A nanobody against Brevundimonas protein-disulfide isomerase

Our target is protein-disulfide isomerase from Brevundimonas: MRVAGLATLTALAVLALGQPALAQQAVRPAPPPMAAPERVLAVDPADRTLGREDAPVTLTAYLSTVCSHCATWHEADFPEIKRRLIDTGQVRVVWRDLPTNPPELALAGAVLARCAAPEHYDDALGALFRGQATYLQSGNVDGWLISAATAAELPLDQAQACVSDDARYAEIETRARQASSLGVRSTPTLFLDGVVTSARTADEIEAAIAGQPRPAPPSAD

Our starting nanobody, numbered sequentially along its chain, is: QVQLVESGGGVVQPGRSLRLSCAASGFTLSFYRVGWYRQAPGKQRELVASINGDGSTTNYADSVKGRFTISRDNSKNTMYLQMNSLKPEDTAVYYCATRTPGNRNPDDYDHWGQGTQVTVSS

Co-folded model of the target and the binder:
Amino acid sequence: MRVAGLATLTALAVLALGQPALAQQAVRPAPPPMAAPERVLAVDPADRTLGREDAPVTLTAYLSTVCSHCATWHEADFPEIKRRLIDTGQVRVVWRDLPTNPPELALAGAVLARCAAPEHYDDALGALFRGQATYLQSGNVDGWLISAATAAELPLDQAQACVSDDARYAEIETRARQASSLGVRSTPTLFLDGVVTSARTADEIEAAIAGQPRPAPPSAD
Amino acid sequence: QVQLVESGGGVVQPGRSLRLSCAASGFTLSFYRVGWYRQAPGKQRELVASINGDGSTTNYADSVKGRFTISRDNSKNTMYLQMNSLKPEDTAVYYCATRTPGNRNPDDYDHWGQGTQVTVSS
Repeated sequence: MRVAGLATLTALAVLALGQPALAQQAVRPAPPPMAAPERVLAVDPADRTLGREDAPVTLTAYLSTVCSHCATWHEADFPEIKRRLIDTGQVRVVWRDLPTNPPELALAGAVLARCAAPEHYDDALGALFRGQATYLQSGNVDGWLISAATAAELPLDQAQACVSDDARYAEIETRARQASSLGVRSTPTLFLDGVVTSARTADEIEAAIAGQPRPAPPSAD
Repeated sequence: QVQLVESGGGVVQPGRSLRLSCAASGFTLSFYRVGWYRQAPGKQRELVASINGDGSTTNYADSVKGRFTISRDNSKNTMYLQMNSLKPEDTAVYYCATRTPGNRNPDDYDHWGQGTQVTVSS
């Protein structure tokens, strides 16, 4: 209880004395800088996207292949978002993984979809969501993964080799930790141009876009 | 029903060979890492060999390297353990087991067979 007396008693000071009271405050390495939100949300060559690269709005979607709300959103709401906002060039979507429970199945689905050629990623992702309830409730994990490989035109032997590569799982886990550092803790979590949104339907996303400030387009000159 | 069924165990003399088989039913082994474990009386169960889904990576316990070979035939939904130059210390119950793709715990196998006895005695 007399820590202050200790310091005055002998060494005080930390000026030179061997007090390991950690008054020496052994120089601990600084924690690594937290990732800036712009860096984490920046579109990366490894991302899977849909829509024009130069679309004025980016929709970033953190999903889990085992999340039932993600499957519902992707089946019920996403088709109209695609038709009205993505196919028209207004929005591009960037697909991100945030594995939820059970994490081994979430990771397996995420890796399988990313095994597909980039132009077939959305076919794999869609099949994983469409089959989620049927295959996972029956414990048929292989049927689930095969259905996605088939939808993405991914030969089974290539899917097997890809899914067997442990480095692919580590990459998804690393990216998910980066998202968690920004407070992304549940799925689906959507961002419009880096701003989190509760919008889910095409109408709601369109309204959220209209309510956000946008830079003026450059002059046509 | 998910099942793993081992076969090929038996009693052999030292220096002989056995081939164990593990047939899966109710699921496809294509994406699973598969392993052989053994448990001798009074000992803890130990990993003998493992092989990943496409067969490209194998691992062996030091005590069996050069004598045992794990393989798989995904078209038959079966994996194998070829055991050559058998020694009395190889006497154990041998189990096959599978690990779900995406399970990041290397010691956590999700499903196990009932085991097959291997006895090496003079």

Every structure and every effect on binding described here comes from computation, with no experiment behind it.

We begin with p.Asn52Ile in the binder's CDR2, where asparagine rests against the target's Ser164. The substitution is predicted to be deleterious, so the starting design remains our baseline. Isoleucine still reaches Ser164, but the binder's Asp54 loses touch with the target's Ala161. A branched, nonpolar side chain may sit poorly beside the serine.

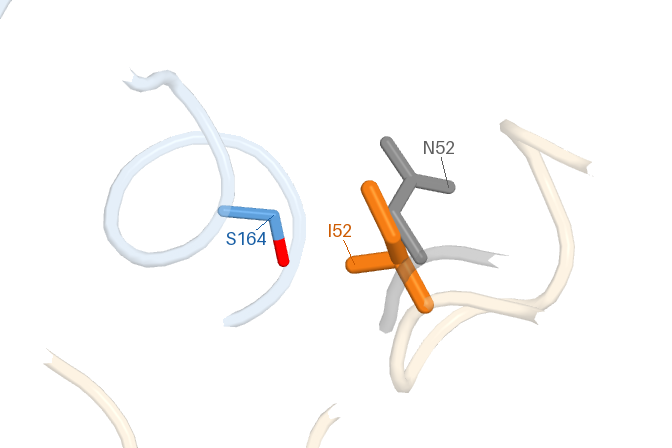
Here is p.Asn52Ile beside the target's Ser164, with the old side chain gray, the new one orange and target residues blue. Each close-up shows one of several predicted models, with close polar atoms joined by dashes; the text follows the consensus of the predictions, so the two can differ.

Round two tries p.Gly102Asn in CDR3, where glycine just grazes the target's Glu104, Leu107, Ala108 and Tyr169. Predicted affinity falls sharply, and glycine stays. The variant cannot be placed reliably on the target, perhaps because this spot has little room for a side chain.

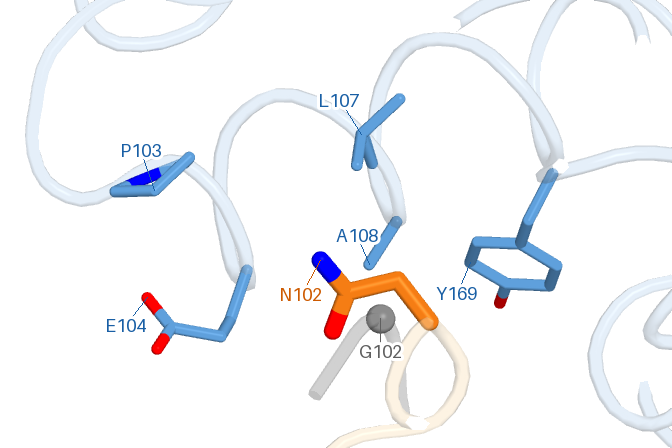
We see p.Gly102Asn among the target's Glu104, Leu107, Ala108 and Tyr169.

Round three combines p.Arg33Tyr, p.Asp54Thr and p.Arg104Asn, one in each CDR. Arg33 brushes the target's Asp166, and Asp54 lies against its Gln160 and Ala161. Arg104 leans on the target's Leu107 and Tyr169 and forms salt bridges with Asp166 and Glu173. The set is predicted to be strongly deleterious and is dropped. No dependable pose emerges. Losing the salt bridges is a plausible cause, though we cannot separate the substitutions.

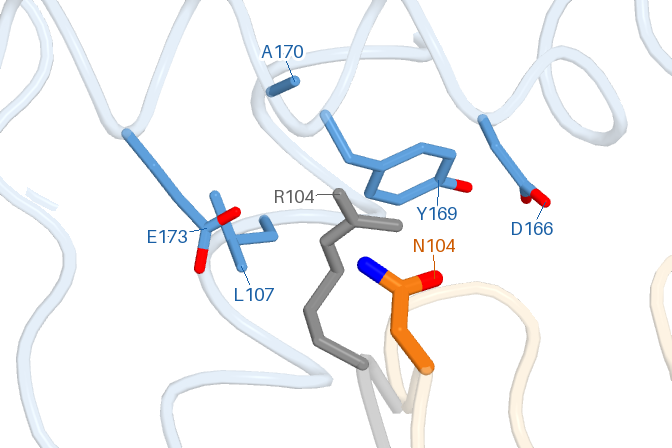
This view shows p.Arg104Asn with the target's Leu107, Asp166, Tyr169 and Glu173.

Round four pairs p.Ser30Asn in CDR1 with p.Gly102Arg. Ser30 hydrogen-bonds to the target's Gln160, while Gly102 skims the target's helices. Predicted affinity drops far below the baseline, which stands. Again there is no trustworthy pose, and crowding at binder position 102 would fit round two.

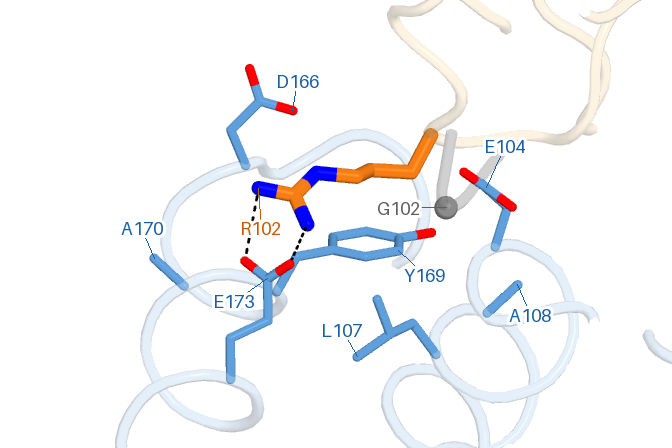
Around p.Gly102Arg are the target's Glu104, Leu107, Asp166, Tyr169 and Glu173.

Round five is p.Ser30Leu alone, replacing the serine that touches and hydrogen-bonds to the target's Gln160. Predicted affinity rises, giving us a new baseline. Leucine has a backbone hydrogen bond with Gln160 and also reaches the target's Ile146 and Leu156, and covering these nonpolar side chains probably explains the gain. Nearby, the binder's Thr28 and Asn52 gain hydrogen bonds to the target's Asp142 and Ser164 respectively, while the binder's Phe31 gives up some packing.

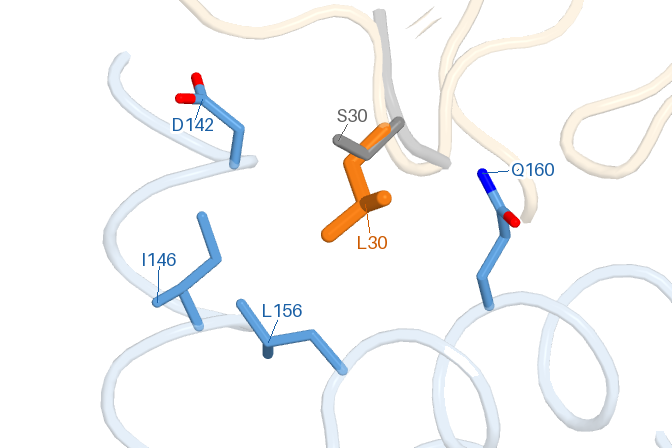
The target's Asp142, Ile146, Leu156 and Gln160 appear with p.Ser30Leu.

Round six brings p.Asp54Thr and p.Arg104Lys. Asp54 now contacts the target's Gln160, Ala161 and Ser164, with a backbone hydrogen bond to the serine. Arg104 meets the target's Asp166 and Tyr169 and pairs with Glu173. The result is a large predicted loss, and neither is kept. Threonine retains only Gln160, and lysine only the Glu173 salt bridge. The binder's Arg33 also loses a salt bridge to the target's Asp166. Thinner contact at either substituted site could be responsible.

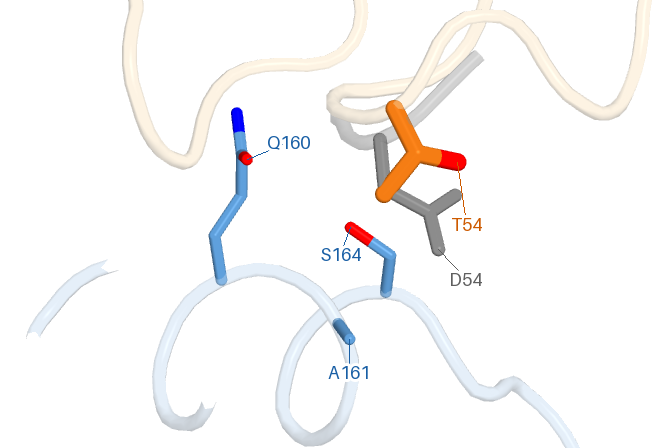
We see p.Asp54Thr beside the target's Gln160, Ala161 and Ser164.

In round seven, p.Thr57Lys changes a CDR2 residue with no lasting contact to the target. It is predicted to be neutral, so the baseline holds. Lysine does form a salt bridge with the target's Asp166, but such a pair may only just repay the cost of shedding water and restraining a flexible side chain.

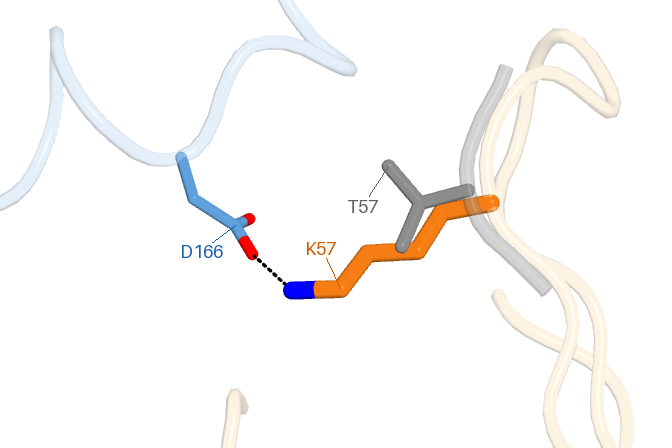
Here is p.Thr57Lys with the target's Asp166.

Round eight tests p.Asp54Val by itself, at the aspartate lying along the target's Gln160, Ala161 and Ser164. Predicted affinity falls, and aspartate stays. Valine still touches Gln160 and Ala161 but loses Ser164, and the binder's Asn52 loses its hydrogen bond to that serine too. This stretch of helix seems to prefer a polar partner.

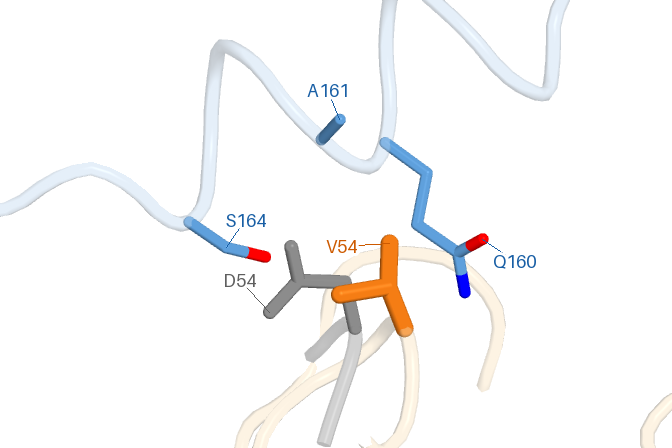
The target's Gln160, Ala161 and Ser164 are drawn with p.Asp54Val.

Round nine joins p.Leu29Phe in CDR1 with p.Gly53Pro in CDR2. Leu29 makes no consistent contact, and Gly53 has a backbone hydrogen bond with the target's Gln160. The pair is predicted to be beneficial and enters the baseline. Proline settles against the target's Val163 and Ser164, while the binder's Phe29, Leu30 and Phe31 all gain backbone hydrogen bonds with the target's Asp142. Phenylalanine may reshape CDR1, and proline may stiffen CDR2, but we cannot assign the credit.

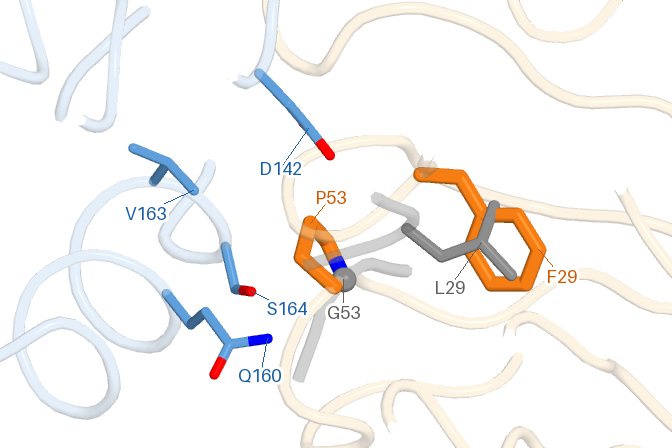
This view shows p.Gly53Pro and p.Leu29Phe with the target's Asp142, Gln160, Val163 and Ser164.

Round ten makes p.Phe31Trp, p.Asp54Met and p.Gly102Leu. Phe31 sits in a largely nonpolar target patch that includes Leu145, Ile146, Ala159 and Val163. Asp54 hydrogen-bonds to the target's Ser164, and Gly102 lies near its Ala108. Predicted affinity falls steeply, leaving the baseline unchanged. Tryptophan still covers the patch, but the binder shifts, with methionine meeting the target's Asp157 and leucine its Val141, Leu145 and Val163. Binder residues 28 to 30 lose their hydrogen bonds to the target's Asp142, which suggests that the added bulk displaces the loops.

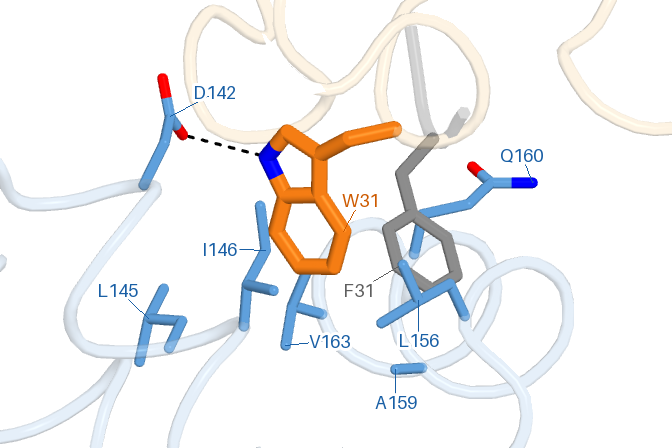
With the old binder overlaid on the new pose, p.Phe31Trp appears among the target's Asp142, Leu145, Ile146, Leu156 and Val163.

Round eleven tries p.Asp54Ser with p.Arg104Lys. Asp54 engages the target's Gln160, Ala161 and Ser164, and Arg104 its Tyr169 and Glu173. Together they are predicted to be strongly deleterious, and we keep neither. Serine preserves the hydrogen bonds to Ser164 but loses Ala161, while lysine touches only the target's Asp166. Positive charge alone may not replace arginine's reach and flat guanidinium group, although lysine is never tested separately.

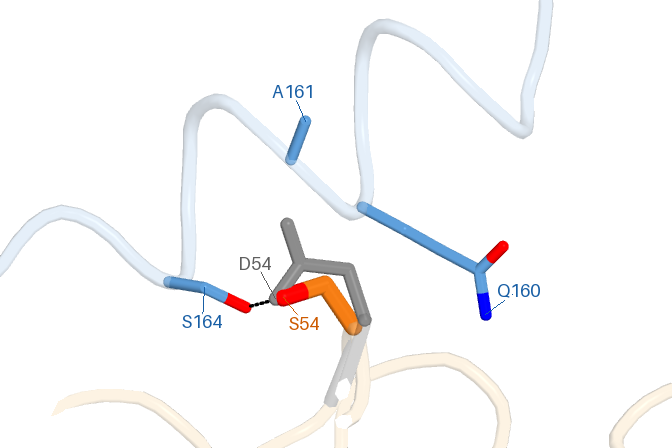
Here is p.Asp54Ser next to the target's Gln160, Ala161 and Ser164.

Round twelve combines p.Leu30Val, p.Phe31Leu and p.Gly102Ile. Leu30 rests on the target's Ile146 and Gln160, Phe31 fills the neighboring nonpolar patch, and Gly102 makes only glancing contact. Predicted affinity falls a long way, and the set is discarded. Without a reliable pose, we can only suspect too little bulk in CDR1 and too much in CDR3.

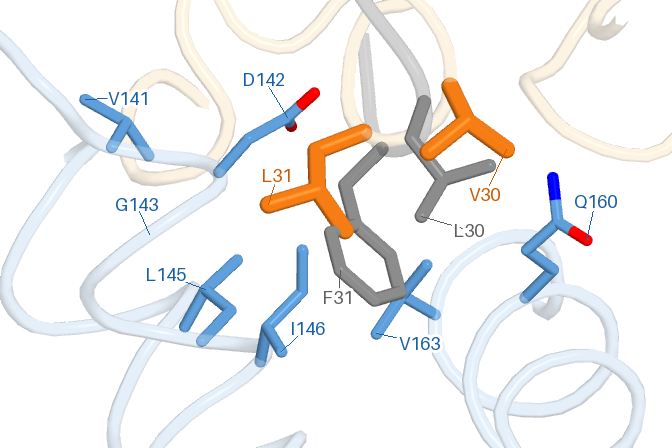
Overlaid on the earlier pose, p.Phe31Leu and p.Leu30Val appear with the target's Asp142, Leu145, Ile146, Gln160 and Val163.

Round thirteen brings p.Thr58Ile in CDR2 with p.Arg99Gln and p.Thr100Ser in CDR3. Of the old residues, only Thr100 consistently touches the target, at Leu105. Predicted affinity rises, and all three join the baseline. Ile58 and Gln99 stay off the target, and Ser100 merely brushes its Glu104 and Leu105. Elsewhere, the binder's Leu30 and Phe31 gain the target's Leu156, and the binder's Pro101 gains the target's Val141, although the salt bridge from the binder's Arg33 goes. The new residues' own contacts do not explain the gain, so the effect may be indirect.

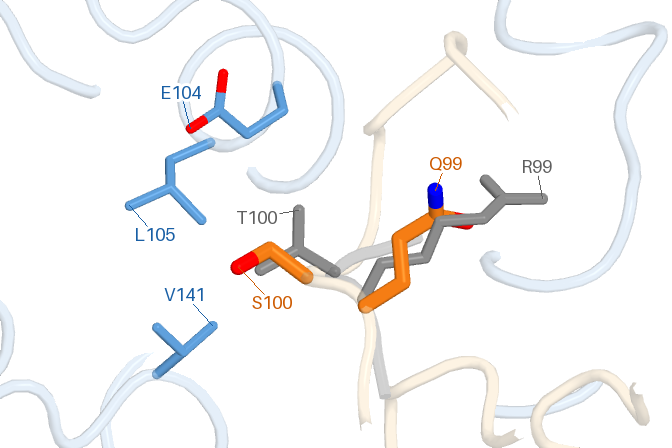
We see p.Thr100Ser and p.Arg99Gln with the target's Glu104, Leu105 and Val141.

Round fourteen is p.Thr28Asn in CDR1, where threonine both touches and hydrogen-bonds to the target's Asp142. This is predicted to be deleterious, so threonine remains. Asparagine keeps the contact without the hydrogen bond, and the binder's Phe31 slips off the target's Leu156. The position of threonine's hydroxyl probably matters more than polarity alone.

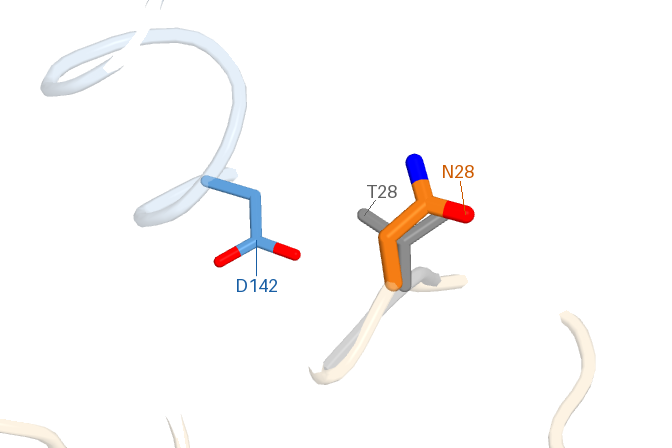
The target's Asp142 is drawn beside p.Thr28Asn.

Round fifteen makes p.Leu30Tyr, p.Phe31Ile and p.Tyr32Arg. Leu30 and Phe31 share the patch around the target's Ile146 and Leu156, while Tyr32 lies on its Val141 and Asp142. The predicted loss of affinity is large, and the baseline stands. Tyr30 still reaches the target's Leu156 and Gln160, and Arg32 forms a salt bridge with its Asp142, but Ile31 touches only that aspartate. Uncovering the nonpolar patch likely costs more than the new polar contacts return.

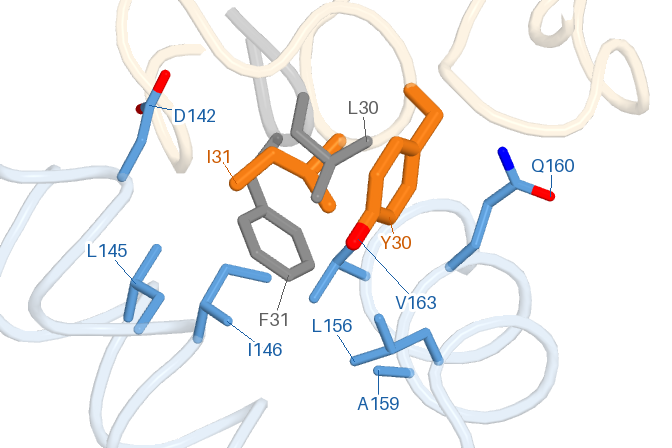
Here are p.Phe31Ile and p.Leu30Tyr with the target's Asp142, Leu145, Ile146, Leu156, Gln160 and Val163.

Our best design is therefore the baseline from round thirteen, carrying p.Leu29Phe, p.Ser30Leu, p.Gly53Pro, p.Thr58Ile, p.Arg99Gln and p.Thr100Ser. It is predicted to bind far better than the start, through a confidently modelled interface.

Its sequence is: QVQLVESGGGVVQPGRSLRLSCAASGFTFLFYRVGWYRQAPGKQRELVASINPDGSTINYADSVKGRFTISRDNSKNTMYLQMNSLKPEDTAVYYCATQSPGNRNPDDYDHWGQGTQVTVSS

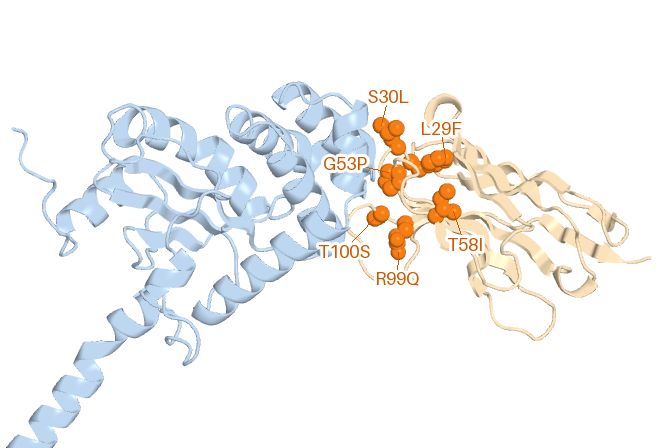
The final complex shows the target in pale blue and the binder in pale orange, with side chains that differ from the start as orange spheres.

So what does this target want? In CDR1, the predictions favor leucine at 30 and phenylalanine at 31, covering the target's helical patch of Leu145, Ile146, Leu156, Ala159 and Val163. They also favor hydrogen bonds to the target's Asp142 from the binder's Thr28 and the adjoining backbone. In CDR2, they favor polar Asn52 and Asp54 near the target's Ser164, with Pro53 between them, a residue tested only alongside Phe29. In CDR3, they favor glycine at 102 and arginine at 104, which lies on the target's Tyr169 and pairs with its Asp166 and Glu173. The cases for the binder's Phe31 and Arg104 rest on their contacts and on combined substitutions.

The predictions argue against adding a side chain at binder position 102, placing branched nonpolar residues at 52 or 54, or trading nonpolar packing in CDR1 for a salt bridge.